Nanobody swaps against an N-acetyltransferase domain

A single tryptophan, set in a helix, stands out in a site that otherwise offers small aliphatic side chains, a few strand residues and loops bearing proline, histidine and arginine. The site belongs to the target, an N-acetyltransferase domain-containing protein from the Terrabacteria group. Nobody measured binding here; every structure and outcome came from structure prediction.

Target sequence: MSQAPPIRVEVDGSRQHLEDAARIWAEATAVRDRESEIAPLALSREVIRAALDASPRSLLLVALDESECALGFVAAVPRPASGGDAKPVELTHVGVDPAVWGGGVGSTLLRSTADALRAEGFSRAFLEVYEDNERAVGLYERLGWRPTGAVHPHPRSGRALRDFTLEL

Starting nanobody: QVQLQESGGGLVQAGGSLRLSCKASGIIVSDYIMTWYRQAPGKERELVALIYGELISSTVDSVKGRFTISRDNVQNTVYLEMNNLKPEDTAVYYCNAWLFGSPDSYWGQGTQVTVSS

A model of the two together, with the target as the first chain:
């Protein structure tokens, strides 16, 4: 096939895809970290739910295929206002089903997320990514994300996590 | 070597308050998902509260509005503030540290909370 099927991204206000988000996150992190087992799904779901419950302005966005199957998600959590940012927001979780990596789902998801965050009145978005994840870093830069200069080690792997930001 | 040490449990009358502490060594609590669980006699351990990163904290519905989780990164300690305690809150309370994405976690030894009517 020369072109992937259309992907639809929506704000999941009812959280009907929370279990899918937990599964995608657990599977994607296991592949990323080369683990033979995935993280506990129940705890993964509770962490994502806690992010969504952190504020009434938190958002869950889901990328869906034509069959309404979840392909990826973003959990976005408002940050406290500070400095010149009246309404900053953090993408605390960004996950794409490993089965569809490289198919444009991540780009579509992030672009639609930025649009949804603008519609909600957020002024600036933040995220962390492994510095050595060249594909993800390249994608973020192409979509207008810029490094903030902050870097910190991942607690388990020691790999550098770099902070990125996007003006909305 | 990772160690989690709970303290602050005890006997309290219904309507009273307690503050549990979980002091950690061998990890930095701000890098982990820190969780309080509780286990009443004859029951399964159940999640009570979690704190993760700088933005995320949560309590389960049965304690919402009564319990608050917080973290002191300087003291490397997590707290559970428990207000308006009820006999149903009687349990051993456990601190847990989970590195997101890991199949494994660390547990404390627990602290008893007993709420008398």
């Amino acid at each position: 096939m020369s072109q992937a099927p259309p992907i639809r991204v929506e704000v999941d206000g009812s959280r009907q895809h929370l279990e899918d988000a937990a599964r995608i996150w657990a599977e994607a992190t296991a592949v990323r970290d080369r683990e033979s087992e995935i993280a506990p799904l129940a705890l993964s779901r509770e962490v994502i739910r806690a992010a969504l419950d952190a504020s009434p302005r938190s958002l869950l966005l889901v990328a869906l295929d034509e069959s309404e199957c979840a392909l990826g998600f973003v959990a976005a959590v408002p940050r406290p206002a500070s400095g010149g940012d009246a309404k900053p927001v953090e993408l605390t979780h960004v996950g794409v089903d490993p089965a569809v990596w490289g198919g444009g789902v991540g780009s579509t998801l992030l672009r639609s997320t930025a649009d949804a965050l603008r519609a909600e009145g957020f002024s600036r978005a933040f995220l962390e990514v492994y510095e050595d994840n060249e594909r993800a870093v390249g994608l973020y830069e192409r979509l207008g994300w810029r490094p903030t200069g902050a870097v910190h080690p991942h607690p388990r792997s020691g790999r550098a996590l770099r902070d990125f930001t996007l003006e909305l | 070597q990772v160690q989690l040490q709970e303290s602050g449990g005890g006997l309290v009358q219904a309507g009273g308050s307690l503050r549990l502490s979980c002091k950690a060594s061998g990890i930095i609590v701000s890098d982990y998902i820190m969780t309080w669980y509780r286990q009443a006699p004859g029951k399964e351990r159940e999640l009570v509260a979690l704190i993760y990163g700088e933005l995320i904290s949560s309590t389960v519905d049965s304690v919402k509005g009564r319990f608050t989780i917080s973290r002191d990164n300087v003291q490397n300690t997590v707290y559970l503030e428990m207000n308006n305690l009820k006999p149903e809150d009687t349990a051993v309370y456990y601190c847990n540290a989970w590195l997101f994405g890991s199949p494994d976690s660390y547990w404390g030894q627990g602290t008893q909370v007993t709420v008398s009517s």

Numbering runs sequentially along each chain and follows no antibody scheme. At the start, the nanobody's CDR2 lay along the target helix carrying Glu46, Val47, Ala50 and Ala51, while CDR3 reached the target's Trp25 and the loop around Pro155. A script chose the swaps and made each trial on the best design so far, which I call the template.

Trial 1. Swapped into the template, Tyr52Phe left predicted binding about the same. Either ring at this CDR2 position rested against the target's Val47, and the binder's Leu55 merely traded the target's Val77 for Pro80. The hydroxyl had no evident partner in this pose, which probably made it dispensable. The template kept its tyrosine.

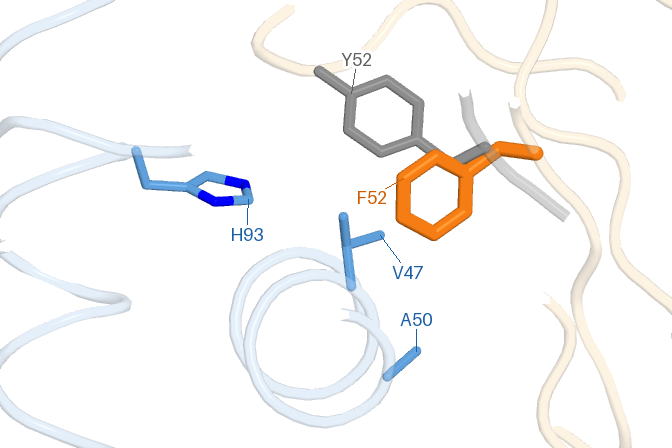
Tyr52Phe beside the target's Val47, Ala50 and His93, with the old side chain gray, the new one orange and target residues blue. Each close-up shows one of several predicted models, with close polar atoms joined by dashes; the description keeps to bonds found in a majority of the models.

Trial 2. Ser102Gly, applied to CDR3, yielded a binder predicted to be roughly equivalent to the template. The serine had only grazed the target's Ala39, Pro40 and Arg156, so there was presumably little to lose. Glycine still brushed Arg156, and the binder's Leu99 picked up the target's His154. The swap was not kept.

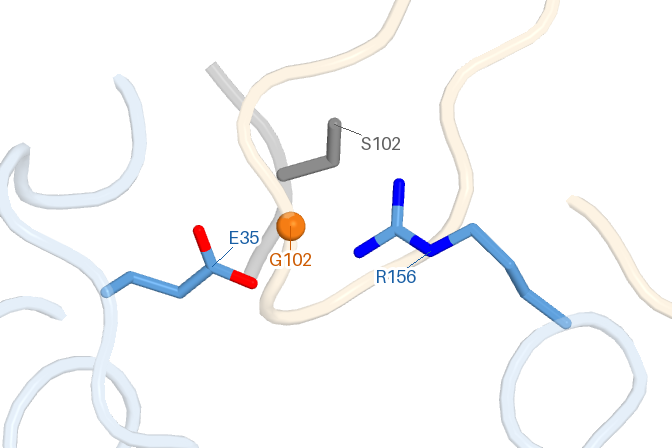
Ser102Gly with the target's Glu35 and Arg156.

Trial 3. What Ser57Tyr did, basically, was reduce predicted binding sharply. This CDR2 serine had made only glancing contact with the target's Ala50, and with tyrosine the nanobody could not be placed reliably. A large ring may not fit so near the helix, but there were no trustworthy contacts to check that against. Serine stayed.

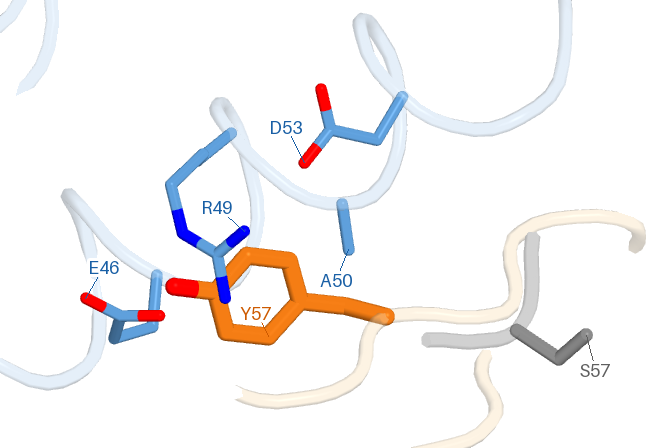
Ser57Tyr, laid onto the earlier design's pose, with the target's Glu46, Arg49, Ala50 and Asp53.

Trial 4. The Ser102Ala change did not appreciably alter modelled binding. Alanine kept the serine's faint contacts with the target's Ala39, Pro40 and Arg156, and the binder's Leu99 again gained the target's His154. With three small residues performing alike, the position seemed to contribute little in this pose. The template was unchanged.

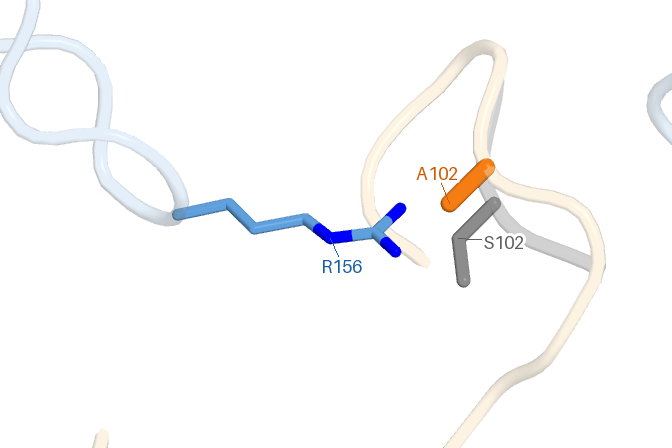
Ser102Ala with the target's Arg156.

Trial 5. Glu54Arg and Ile56Gln, applied together in CDR2, yielded a binder predicted to be tighter. The glutamate had had no stable partner, whereas arginine formed a salt bridge with the target's Glu90 and leaned on Pro80, despite the nearby positive charge of Arg79. Glutamine covered the target's Ala50 and Ala51, as isoleucine had. The pose shifted, and the binder's Tyr52 now hydrogen-bonded to the backbone of the target's Val47 and touched Ala50. Framework Leu47 gained the target's Leu43, while the binder's Ile33, Leu55 and Trp98 each gave up a contact. This trial alone could not divide the credit, and both swaps entered the template.

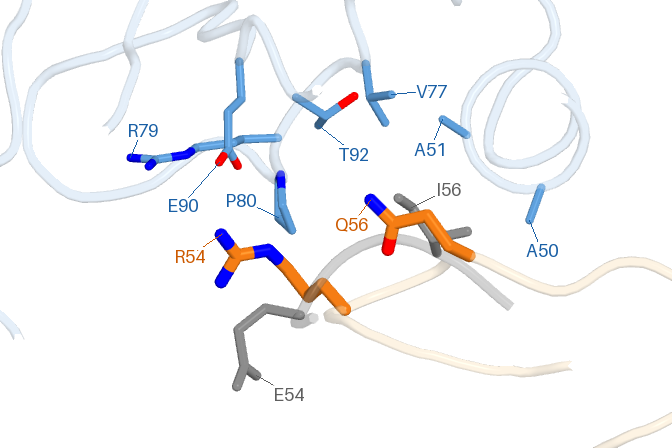
Ile56Gln and Glu54Arg with the target's Ala50, Ala51, Val77, Arg79, Pro80, Glu90 and Thr92.

Trial 6. What Tyr52Ile and Phe100Ser did together was cut predicted binding severely. Isoleucine still met the target's Val47 and Ala50 but could not make the backbone hydrogen bond. In CDR3, phenylalanine had sat against the target's Trp25 and Val47, which serine scarcely reached. A new hydrogen bond from the binder's Ser102 to the target's Arg156 did not compensate. Either loss could have been responsible, and both swaps were dropped.

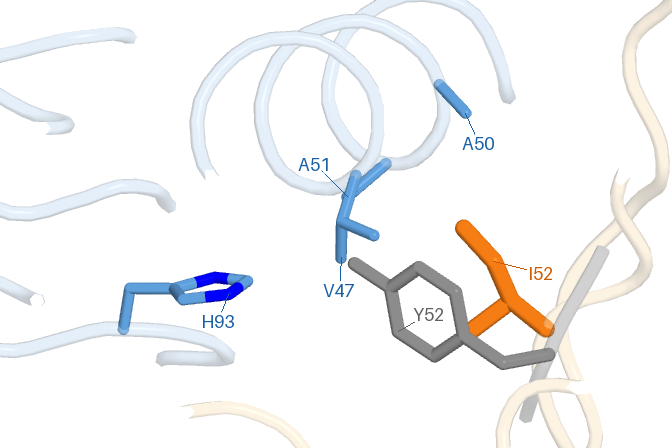
Tyr52Ile with the target's Val47, Ala50, Ala51 and His93.

Trial 7. Swapped into the template, Asp31Val and Leu50Phe greatly impaired predicted binding. The CDR1 aspartate had lain against the target's Pro155, and the CDR2 leucine against Glu46 and Val47. The variant had no dependable placement, so crowding of the helix by phenylalanine was only a guess, and the valine could have been to blame. Neither was kept.

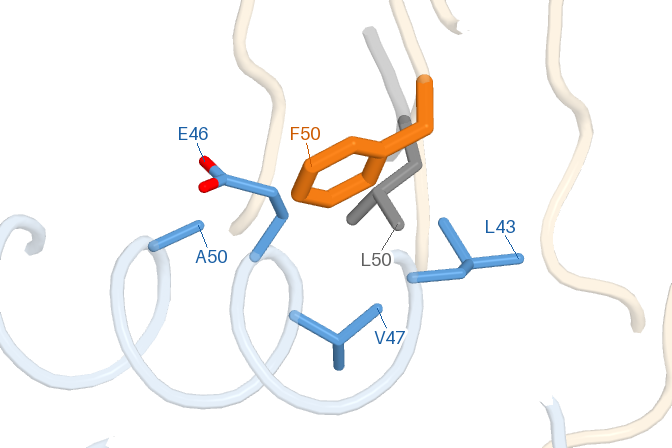
Leu50Phe with the target's Leu43, Glu46, Val47 and Ala50.

Trial 8. Tyr52Phe, applied to the current template, yielded a binder predicted to be much looser. The ring still contacted the target's Val47 and Ala50, and the binder's Ser102 gained a hydrogen bond to the target's Arg156, but the bond to the Val47 backbone was gone. The same swap had been neutral in trial 1, when that bond did not exist. The hydroxyl apparently mattered once the pose gave it a carbonyl partner, and tyrosine stayed.

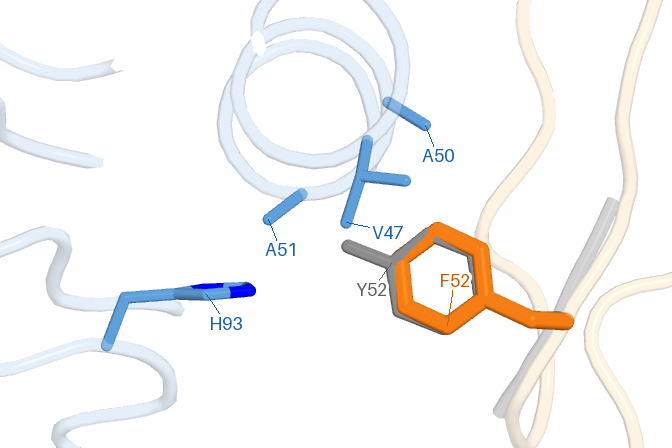
Tyr52Phe with the target's Val47, Ala50, Ala51 and His93.

Trial 9. What Gln56Ile did was lower predicted binding steeply. Both residues touched the target's Ala50 and Ala51, so the local contacts did not explain it. The pose moved, however: the binder's Leu47, Tyr52 and Arg54 lost the target's Leu43, Ala50 and Pro80 respectively, although its Ile33, Trp98 and Pro103 gained contacts. This variant was simply the start plus Arg54, so the arginine alone did not account for trial 5. Glutamine was retained.

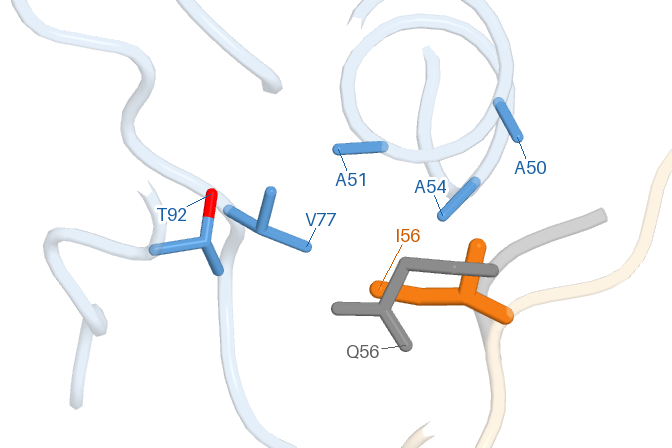
Gln56Ile with the target's Ala50, Ala51, Ala54, Val77 and Thr92.

Trial 10. Introduced together, Leu50Phe and Leu55Asp badly impaired modelled binding. Leu50 had nestled against the target's Glu46 and Val47, while Leu55 only skimmed Ala54. Again no reliable complex emerged. Phenylalanine was common to this trial and trial 7, which cast suspicion on its bulk, but it was never tested alone. Both leucines stayed.

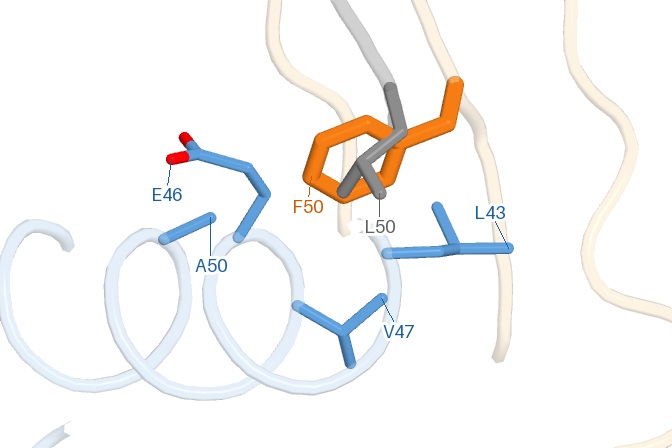
Leu50Phe with the target's Leu43, Glu46, Val47 and Ala50.

Trial 11. Leu55Ile with Gln56Ile yielded a binder predicted to be looser. Position 55 remained marginal, trading a light touch on the target's Ala54 for equally light ones on Pro78 and Pro80. Ile56 kept the target's Ala50 and Ala51, but the binder's Tyr52 and Arg54 lost the same contacts as in trial 9, and its Ser58 lost a hydrogen bond to the target's Glu46. Gains elsewhere did not make up for this. Isoleucine, branched close to the backbone, may have seated CDR2 less well at position 56. The pair was discarded.

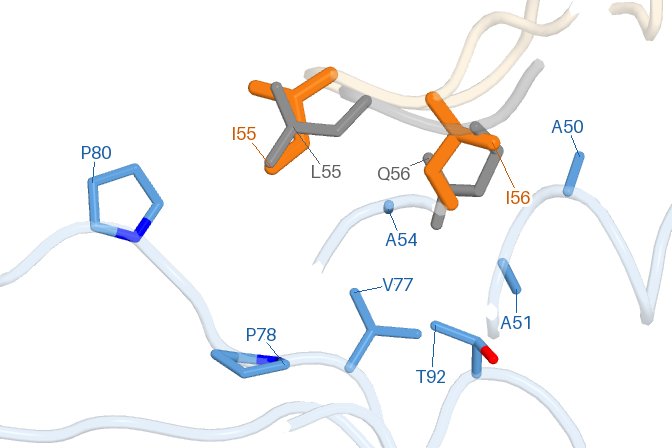
Gln56Ile and Leu55Ile with the target's Ala50, Ala51, Ala54, Val77, Pro78, Pro80 and Thr92.

Trial 12. What Ser58Ile and Asp104Asn did was reduce predicted binding drastically. The CDR2 serine had hydrogen-bonded to the target's Glu46 and touched Ala50, and the CDR3 aspartate had formed a salt bridge with Arg156. Isoleucine has no hydroxyl and asparagine no charge, so either could have undermined the interface. The variant's position was too uncertain to say more, and the template stood.

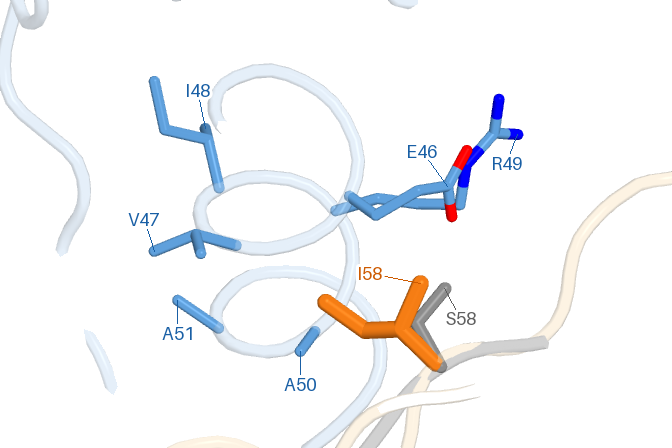
Ser58Ile, laid onto the earlier design's pose, with the target's Glu46, Val47, Ile48, Arg49, Ala50 and Ala51.

Trial 13. Swapped into the template, Gln56Trp boosted predicted binding. Glutamine had reached just the target's Ala50 and Ala51, while the indole also covered Ala54 and the strand residues Val77 and Thr92. Alanines leave room for a broad ring, which here apparently bridged helix and sheet. The binder's Tyr52 lost the target's Ala50, evidently an affordable price. Trp56 was carried forward.

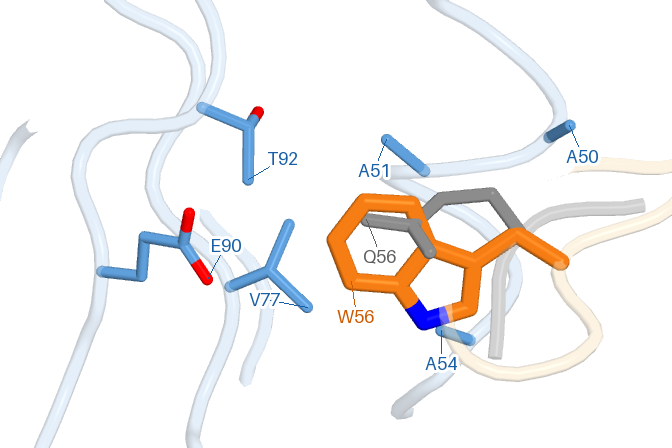
Gln56Trp with the target's Ala50, Ala51, Ala54, Val77, Glu90 and Thr92.

Trial 14. Phe100Tyr, applied to this binder, yielded a tighter predicted complex. Tyrosine preserved the contact with the target's Trp25 and the backbone hydrogen bond to His154, then added Thr29, Ala39 and a hydrogen bond to Ser44. Next door, the binder's Gly101 gained a backbone hydrogen bond to the target's Asp33. The pocket seemed to suit an aromatic ring with a polar tip, and Tyr100 joined the template.

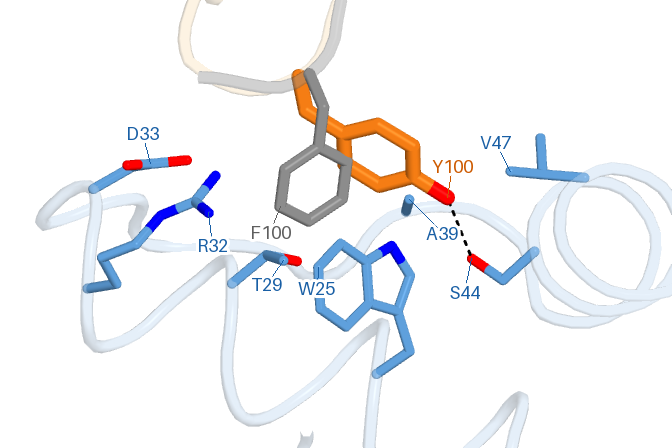
Phe100Tyr with the target's Trp25, Thr29, Arg32, Asp33, Ala39, Ser44 and Val47.

Trial 15. What Leu50Ile did, basically, was weaken predicted binding a great deal. Isoleucine kept the target's Val47 but exchanged Glu46 for Ala50. Although the binder's Trp98, Leu99 and Pro103 gained contacts, its Tyr100 lost the target's Thr29, Ala39 and the Ser44 hydrogen bond. Moving one methyl branch may have changed how the nanobody sat on the helix, with effects reaching CDR3. Leucine stayed.

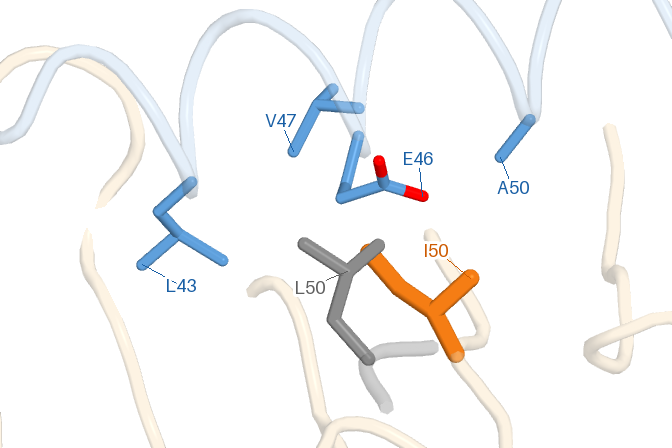
Leu50Ile with the target's Leu43, Glu46, Val47 and Ala50.

The best design was the template from trial 14, which differed from the start by Glu54Arg, Ile56Trp and Phe100Tyr. It was predicted to bind far better than the start, with a confidently modelled interface.

Final nanobody: QVQLQESGGGLVQAGGSLRLSCKASGIIVSDYIMTWYRQAPGKERELVALIYGRLWSSTVDSVKGRFTISRDNVQNTVYLEMNNLKPEDTAVYYCNAWLYGSPDSYWGQGTQVTVSS

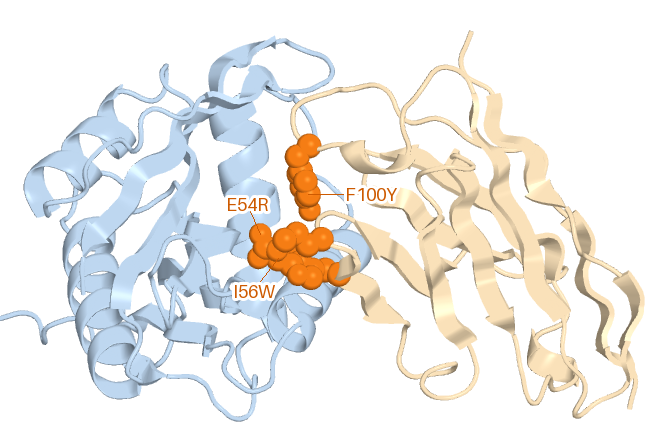
The whole final complex, with the target pale blue, the binder pale orange and the side chains that differ from the start as orange spheres.

For this target, the predictions favored two large aromatics: tryptophan at binder position 56, spanning the target's helix alanines, Val77 and Thr92, and tyrosine at 100, against the target's Trp25 and bonded to Ser44. Along the target's helix they favored leucine at binder position 50 and tyrosine at 52, its hydroxyl within reach of the Val47 backbone. Arginine at 54, facing the target's Glu90, and serine at 58, facing Glu46, supplied polar links, though neither was separately shown to help. Position 102 tolerated small residues in the starting pose. The predictions argued against isoleucine at 50 or 56, tyrosine at 57 and removing the Tyr52 hydroxyl once it had a partner. Less certainly, since these came only in paired swaps, they disfavored phenylalanine at 50, serine at 100 and losing the polar side chain at 58 or the charge at 104.